# A nanobody on the face of Gar1: side chains and their contacts

The target is Gar1, a protein of the H/ACA RNA-protein complex, from *Stygiolobus*.

Target sequence, numbered from its first residue: MTKIRLLETGNFYKISLGNKWLLEGKREIDYSKYNYIGKIIVTESGKRIAKVLDIIGNVNRPFILAEPLTNEKPTGKLFIEIVERKKGGRRK

Starting nanobody, numbered sequentially from its first residue: EVQLVESGGGLVQAGGSLRLSCVASGIDLDLSMMAWYRQPPGNERDWVATIFDDTTSYADSVKGRFTVSRDNAKNTLYLQMNSLEPEDTATYYCWDFVSDIWGQGTLVTVSS

Folding the sequences together gives this model.
Amino acid sequence: MTKIRLLETGNFYKISLGNKWLLEGKREIDYSKYNYIGKIIVTESGKRIAKVLDIIGNVNRPFILAEPLTNEKPTGKLFIEIVERKKGGRRK
Amino acid sequence: EVQLVESGGGLVQAGGSLRLSCVASGIDLDLSMMAWYRQPPGNERDWVATIFDDTTSYADSVKGRFTVSRDNAKNTLYLQMNSLEPEDTATYYCWDFVSDIWGQGTLVTVSS
Repeated sequence: MTKIRLLETGNFYKISLGNKWLLEGKREIDYSKYNYIGKIIVTESGKRIAKVLDIIGNVNRPFILAEPLTNEKPTGKLFIEIVERKKGGRRK
Repeated sequence: EVQLVESGGGLVQAGGSLRLSCVASGIDLDLSMMAWYRQPPGNERDWVATIFDDTTSYADSVKGRFTVSRDNAKNTLYLQMNSLEPEDTATYYCWDFVSDIWGQGTLVTVSS
């Protein structure tokens, strides 16, 4: 059984070298506790718009470096899609 | 197989209200992000509202007028539409993020 979790990022910050996106991270999140590289970034509408390349910066001001999948800069809230696999969901 | 079936559309005068339903089968709605989209005649589909867990989000054009909700016991997604305007005329679709399945849509026509 598959369940998704959407982990909110901060705002779109800027376009960086090589046409990558830089998103603000949330300082409340310890990005070292999970491998976010390769995870998909989605909008409030559920559109998949970028892929995480790296988490950079420092613990007090993290940034998410991402490869865009679209030509338009995002607006609104952004989320990292986390797929969780639940063992033993509801059984008969 | 996942199926989504919308209902509740119809003709309503401006200022009126409608409630749309989307009944799901083959998937538990509470395990996914669910959304309403709408397609005005001759136009592209536009995002309307999203619900995930207890979090809801709305397009600016519908904030304060529309409310998305769900009833997990009935596996049903709802869209309550108040203060309808002619610009809300569209075919409304529900969409499931996990399966990437769309319903067949329900037409809402708002007359002035």

The structures and the binding outcomes below are all computed, not measured, and whether any of these nanobodies really binds Gar1 is unknown.

## The CDR3 aromatic at position 97

The opening round makes the replacement F97->N, and predicted affinity decreases sharply, so the starting design remains the parent. In the parent, F97 lies in CDR3 and packs against I4, V42, G46, R48 and E81 of the target. With N97, the model no longer settles on a reliable placement, so no new contacts can be read. A likely reason is that a small, polar side chain cannot replace the broad hydrophobic surface of the ring.

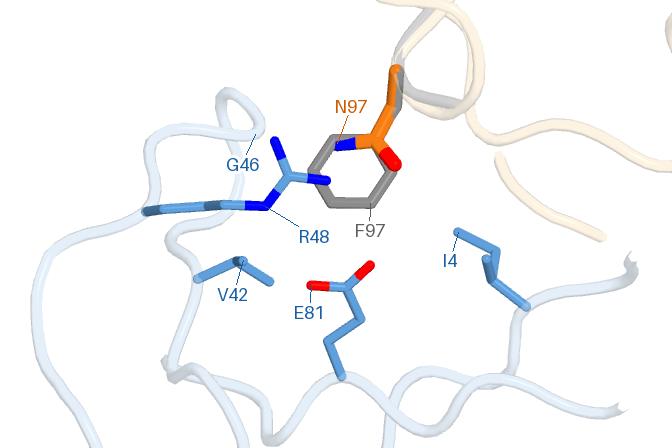
F97->N in CDR3, with the old side chain in gray, the new one in orange and target residues I4, V42, G46, R48 and E81 in blue. Here and below, any dashes link polar atoms that lie close in one sampled model; some don't hold up in repeat predictions, and the text doesn't count them.

## CDR1 and CDR2 along the N-terminal strand

S32->T, in CDR1, is predicted to be beneficial, and T32 is carried forward into the parent. The contacts do not explain the gain: serine and threonine alike only graze I4 of the target. The replacement adds one methyl group and keeps the hydroxyl.

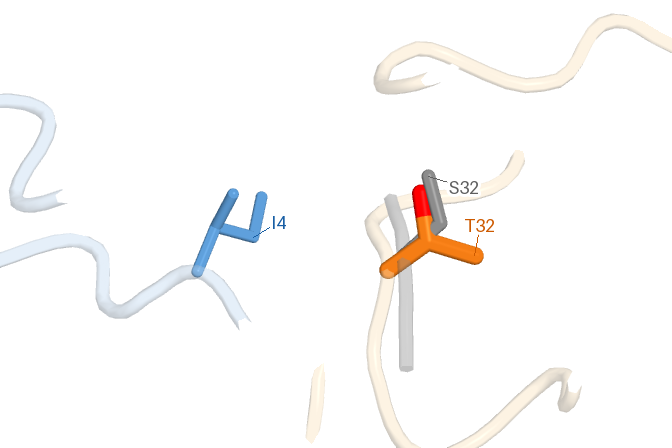
S32->T in CDR1, shown with target residue I4.

The next replacement, F52->V in CDR2, also increases predicted affinity, and V52 joins the parent. F52 packs on the target's I4, R5 and L6, whereas V52 packs on L6 and F79. CDR1 rearranges too. L31 gives up its packing on M1 and K3 and its backbone-to-backbone hydrogen bond with I4, while D28 now packs on M1 and the side chains of D30 and T32 hydrogen-bond to the backbone of I4. The smaller valine may give the neighbouring loop room to resettle, though the contacts alone cannot prove it.

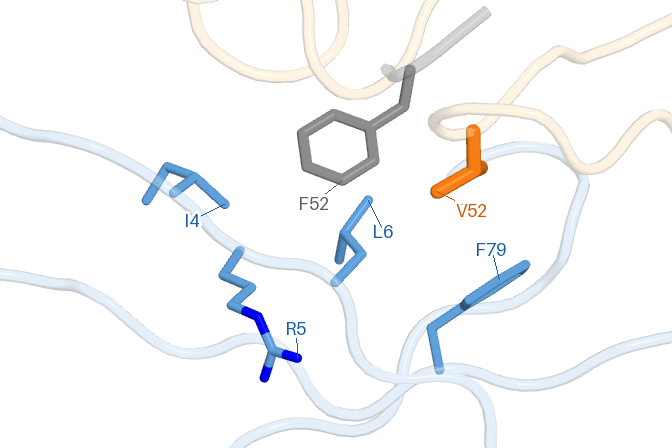
F52->V in CDR2, shown with target residues I4, R5, L6 and F79.

M33->L, back in CDR1, is predicted to be deleterious, and the parent keeps its methionine. M33 packs on L6, E44 and G46 of the target; L33 holds only G46. The whole pose shifts as well: L31 recovers its contacts with M1, K3 and I4, while those of D28, D30 and T32 disappear. Leucine is shorter than methionine, which may explain the lost reach, but the shift makes it hard to isolate the effect of this one side chain.

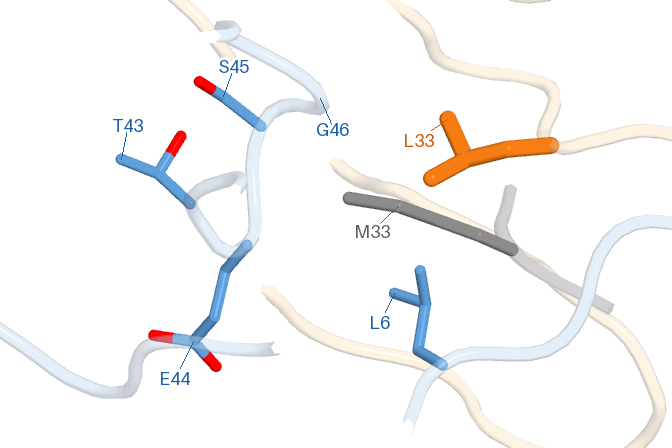
M33->L in CDR1, shown with target residues L6, T43, E44, S45 and G46.

## Position 97 again, and the CDR2 edge at position 57

F97->D brings a large drop in predicted affinity and is not kept. In this parent, F97 packs on the target's L6, V42, G46, R48 and E81. Once D97 takes its place, the modelled complex again lacks a trustworthy arrangement. As with asparagine, the probable cause is the loss of the large aromatic surface; the nearby positive charge of R48 does not appear to compensate.

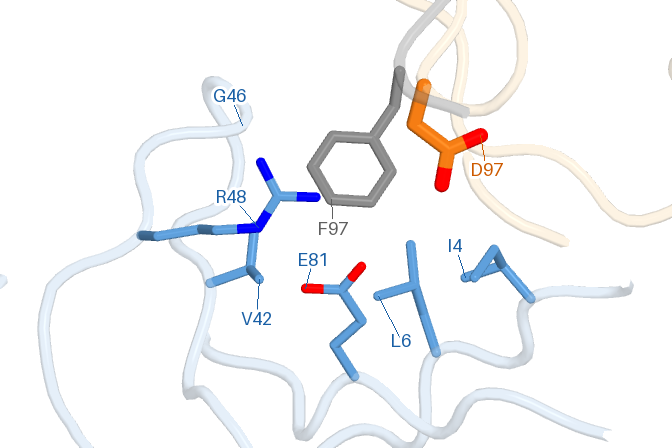
F97->D in CDR3, with the variant laid onto the earlier design's pose and target residues I4, L6, V42, G46, R48 and E81 drawn.

At the far end of CDR2, S57->Y is predicted to be neutral, and the parent stays unchanged. S57 hydrogen-bonds to E44 of the target and packs against it. Y57 loses that hydrogen bond but packs on both E44 and F79. Elsewhere, T32 loses its hydrogen bond to the backbone of I4, M33 its packing on E44, and T55 its packing on K77. The new aromatic contact may simply be offset by these losses.

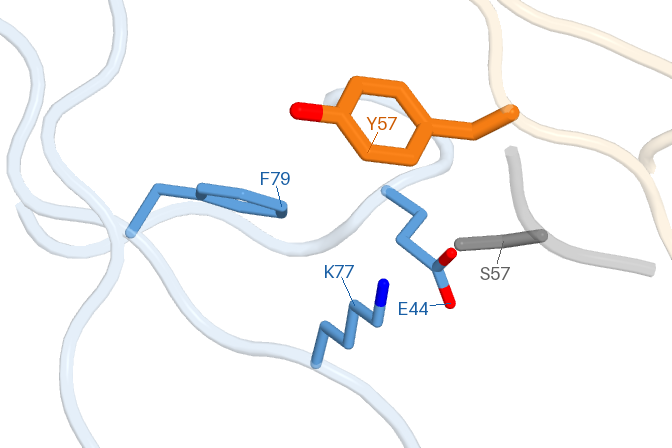
S57->Y in CDR2, shown with target residues E44, K77 and F79.

The same serine is then replaced by leucine. S57->L increases predicted affinity, and L57 enters the parent. Like tyrosine, leucine exchanges the hydrogen bond to E44 for packing on E44 and F79. Here, however, the pose shifts: L31 regains its packing on M1 and K3 and its backbone pairing with I4, while the contacts of D28, D30 and T32 with the target's first residues are lost. A hydrophobic side chain plausibly suits F79, but Y57 touches the same two residues without a gain, so local contacts alone do not explain the difference.

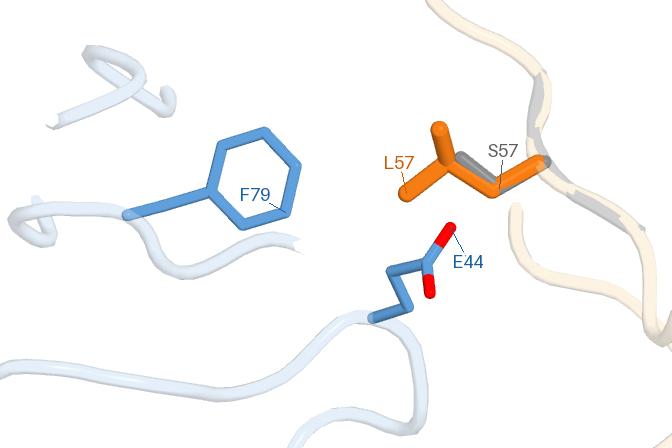
S57->L in CDR2, with the old binder laid onto the new pose and target residues E44 and F79 drawn.

## The acid facing K3, the CDR3 tryptophan and the outer part of CDR1

D53->L, in CDR2, is predicted to be strongly deleterious, and D53 is retained. In the parent, D53 packs on K3 of the target and forms a salt bridge with it. L53 still packs on K3 and adds R5, yet it carries no charge. The lost attraction between acid and lysine is the likeliest reason for the fall.

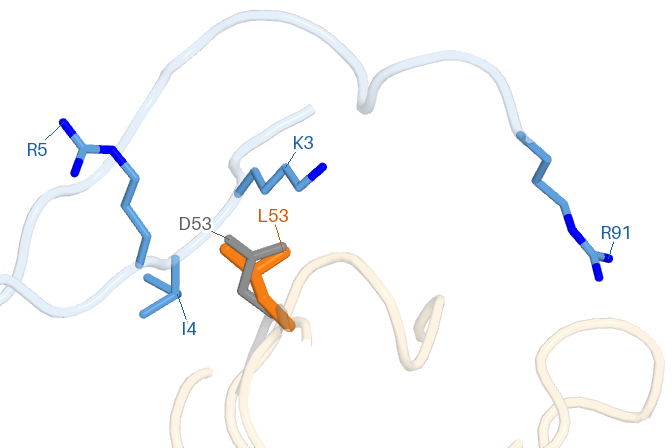
D53->L in CDR2, shown with target residues K3, I4, R5 and R91.

W95->A, in CDR3, also lowers predicted affinity severely, and the parent is left as it was. W95 packs on G46, a target residue with no side chain of its own. With A95, the model finds no dependable binding arrangement. Alanine probably offers too little surface to cover the glycine as the large indole does.

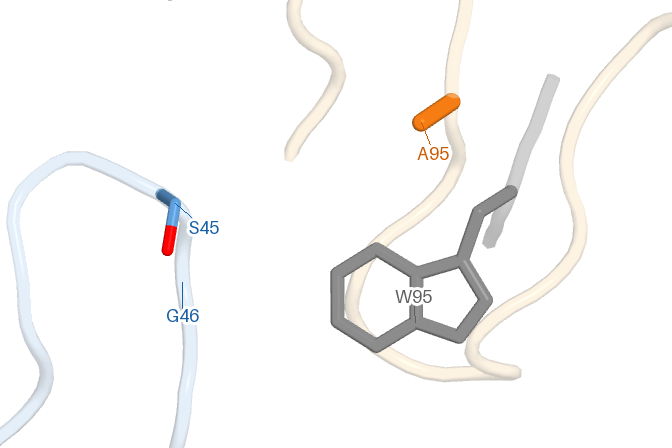
W95->A in CDR3, shown with target residues S45 and G46.

D30->S, in CDR1, is predicted to be neutral, so D30 stays. Both side chains make only marginal contact with K3 of the target. With so little contact at stake, losing the negative charge seems to matter little.

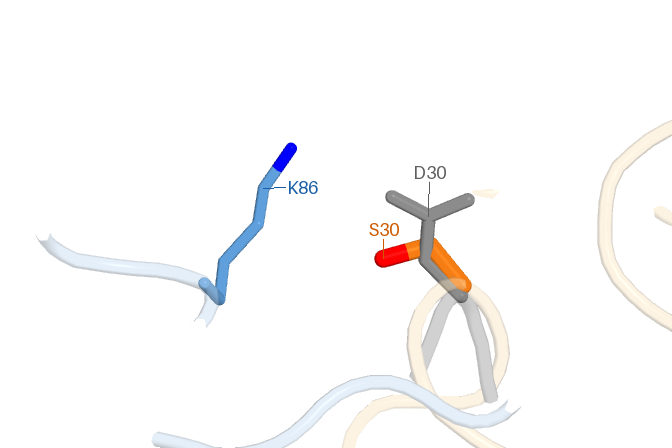
D30->S in CDR1, shown with target residue K86.

One position along, L31->D leaves predicted affinity essentially unchanged, and L31 remains in the parent. L31 packs on the target's M1, K3 and K86, and its backbone pairs with that of I4. D31 preserves the backbone pairing and contacts K86, now through a salt bridge, but gives up M1 and K3. Hydrophobic packing and charge attraction may roughly balance here.

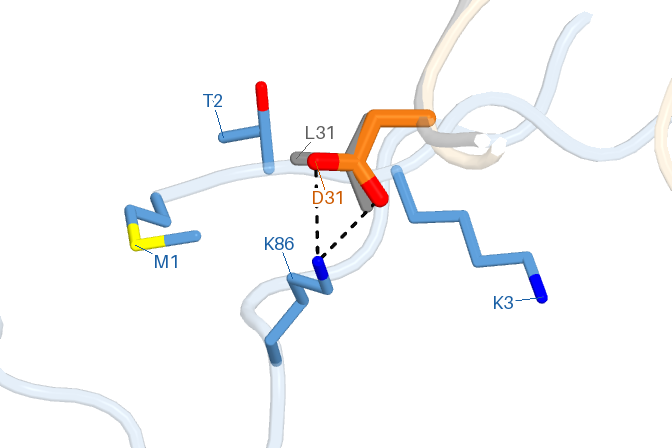
L31->D in CDR1, shown with target residues M1, T2, K3 and K86.

## Charge at position 53 and the hydroxyl at position 97

D53->T decreases predicted affinity, so the aspartate is kept again. T53 loses both the packing on K3 of the target and the salt bridge with it. In return its side chain hydrogen-bonds to the backbone of I4, and F97 gains packing on I4. These additions do not make up the deficit, which fits the idea that the negative charge beside K3 is what matters.

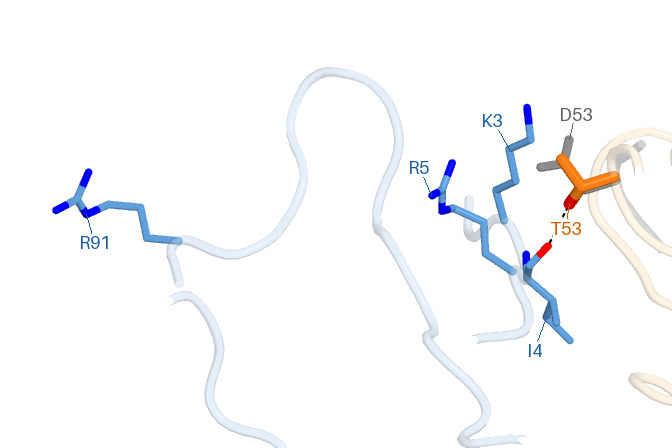
D53->T in CDR2, shown with target residues K3, I4, R5 and R91.

F97->Y, in CDR3, is predicted to be beneficial, and Y97 becomes part of the parent. Both rings pack on the target's V42, G46, R48 and E81. F97 has a hydrogen bond from its backbone to R48; Y97 instead has side-chain hydrogen bonds to R48 and E81. Tyrosine keeps the aromatic surface and adds a polar group, a plausible source of the gain beside two charged residues.

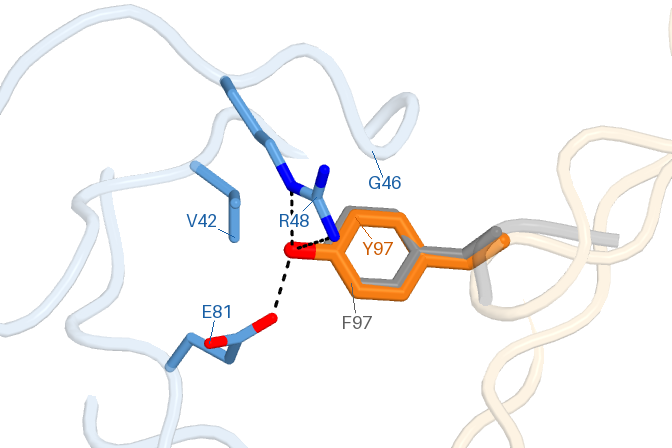
F97->Y in CDR3, shown with target residues V42, G46, R48 and E81.

## CDR1, CDR3 and CDR2 around the tyrosine

L31->D is made once more, now beside Y97, and is again predicted to be neutral; the parent retains L31. In this parent, L31 packs on M1 and K3 of the target and pairs through its backbone with I4. D31 keeps the pairing and exchanges the packing for contact and a salt bridge with K86. The same trade of hydrophobic contact for charge again appears close to even.

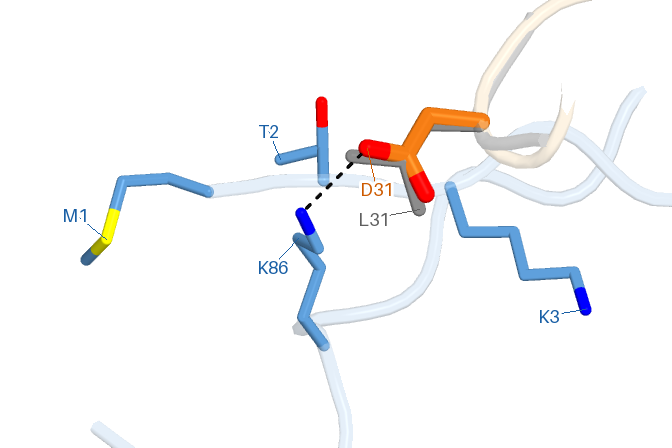
L31->D in CDR1 of the Y97 parent, shown with target residues M1, T2, K3 and K86.

W95->S is predicted to be deleterious, and the tryptophan stays. W95 packs on the target's G46, while S95 has no lasting contact with the target at all. As with alanine, the small side chain probably leaves the glycine uncovered.

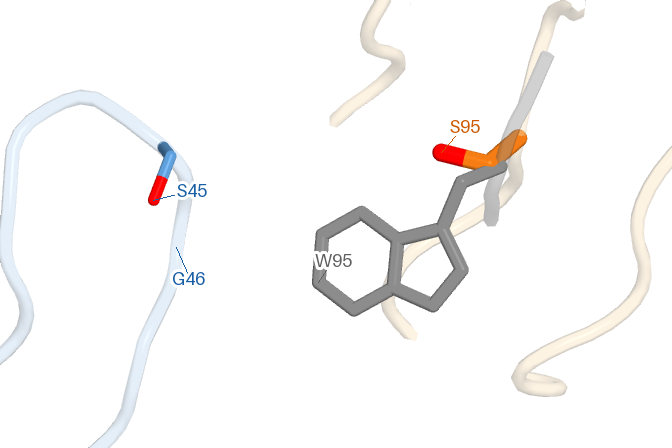
W95->S in CDR3, shown with target residues S45 and G46.

L57->G, in CDR2, decreases predicted affinity, and L57 is kept. L57 packs on E44 and F79 of the target; G57 only brushes E44. The pose shifts, costing L31 its contacts with M1, K3 and I4, while D30 and T32 gain side-chain hydrogen bonds to the backbone of I4 and T32 packs on L6. Glycine has no side chain with which to cover F79, a likely part of the loss, although the shift clouds the comparison.

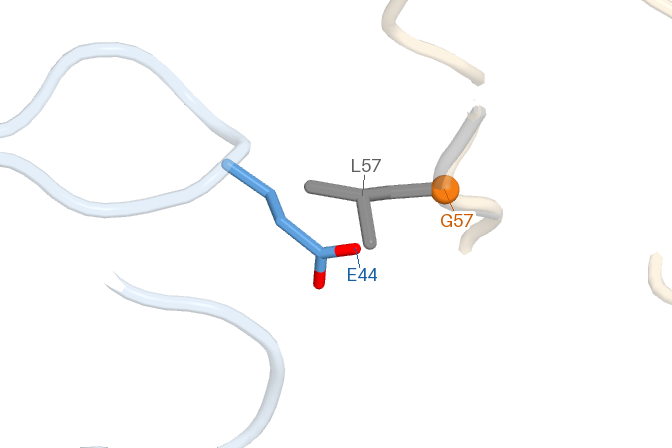
L57->G in CDR2, with the old binder laid onto the new pose and target residue E44 drawn.

The best design is therefore the Y97 parent, which carries S32->T, F52->V, S57->L and F97->Y. Its predicted affinity is far higher than that of the starting nanobody.

Final nanobody sequence: EVQLVESGGGLVQAGGSLRLSCVASGIDLDLTMMAWYRQPPGNERDWVATIVDDTTLYADSVKGRFTVSRDNAKNTLYLQMNSLEPEDTATYYCWDYVSDIWGQGTLVTVSS

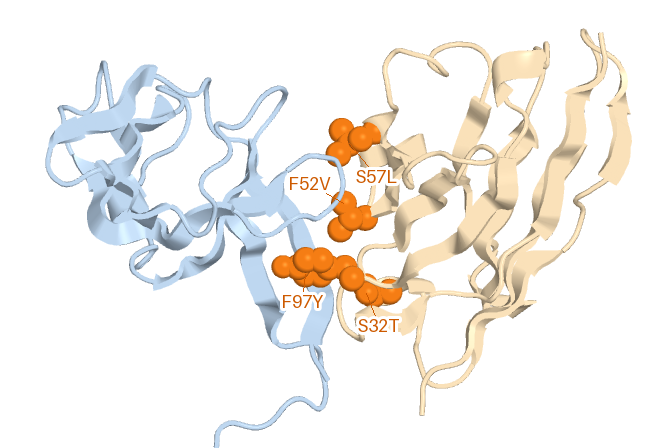
The whole final complex, with the target in pale blue, the binder in pale orange and the side chains that differ from the start as orange spheres.

## What Gar1 asks of a binder

The predictions favor a large aromatic residue at binder position 97, set against V42, G46, R48 and E81 of the target. Tyrosine is preferred to phenylalanine, while asparagine and aspartate are poor substitutes. Position 95 favors tryptophan over G46; alanine and serine are too small.

Position 53 calls for an acid facing K3, since neither leucine nor threonine replaces aspartate without a loss. At position 57, leucine over E44 and F79 is favored above serine and glycine. Tyrosine there is no better than serine, and the accompanying pose shifts leave the reason uncertain.

Valine is preferred to phenylalanine at position 52, and methionine to leucine at position 33, again with rearrangements that blur the cause. Threonine is favored over serine at position 32 without a visible explanation. Positions 30 and 31 appear tolerant: serine can replace aspartate at the first, and aspartate can replace leucine at the second.

Y37, W47, T50 and V98 also contact the target in the final model, but none was varied, so their importance remains untested. Overall, the predictions advise against shrinking the CDR3 aromatics or removing the negative charge beside K3.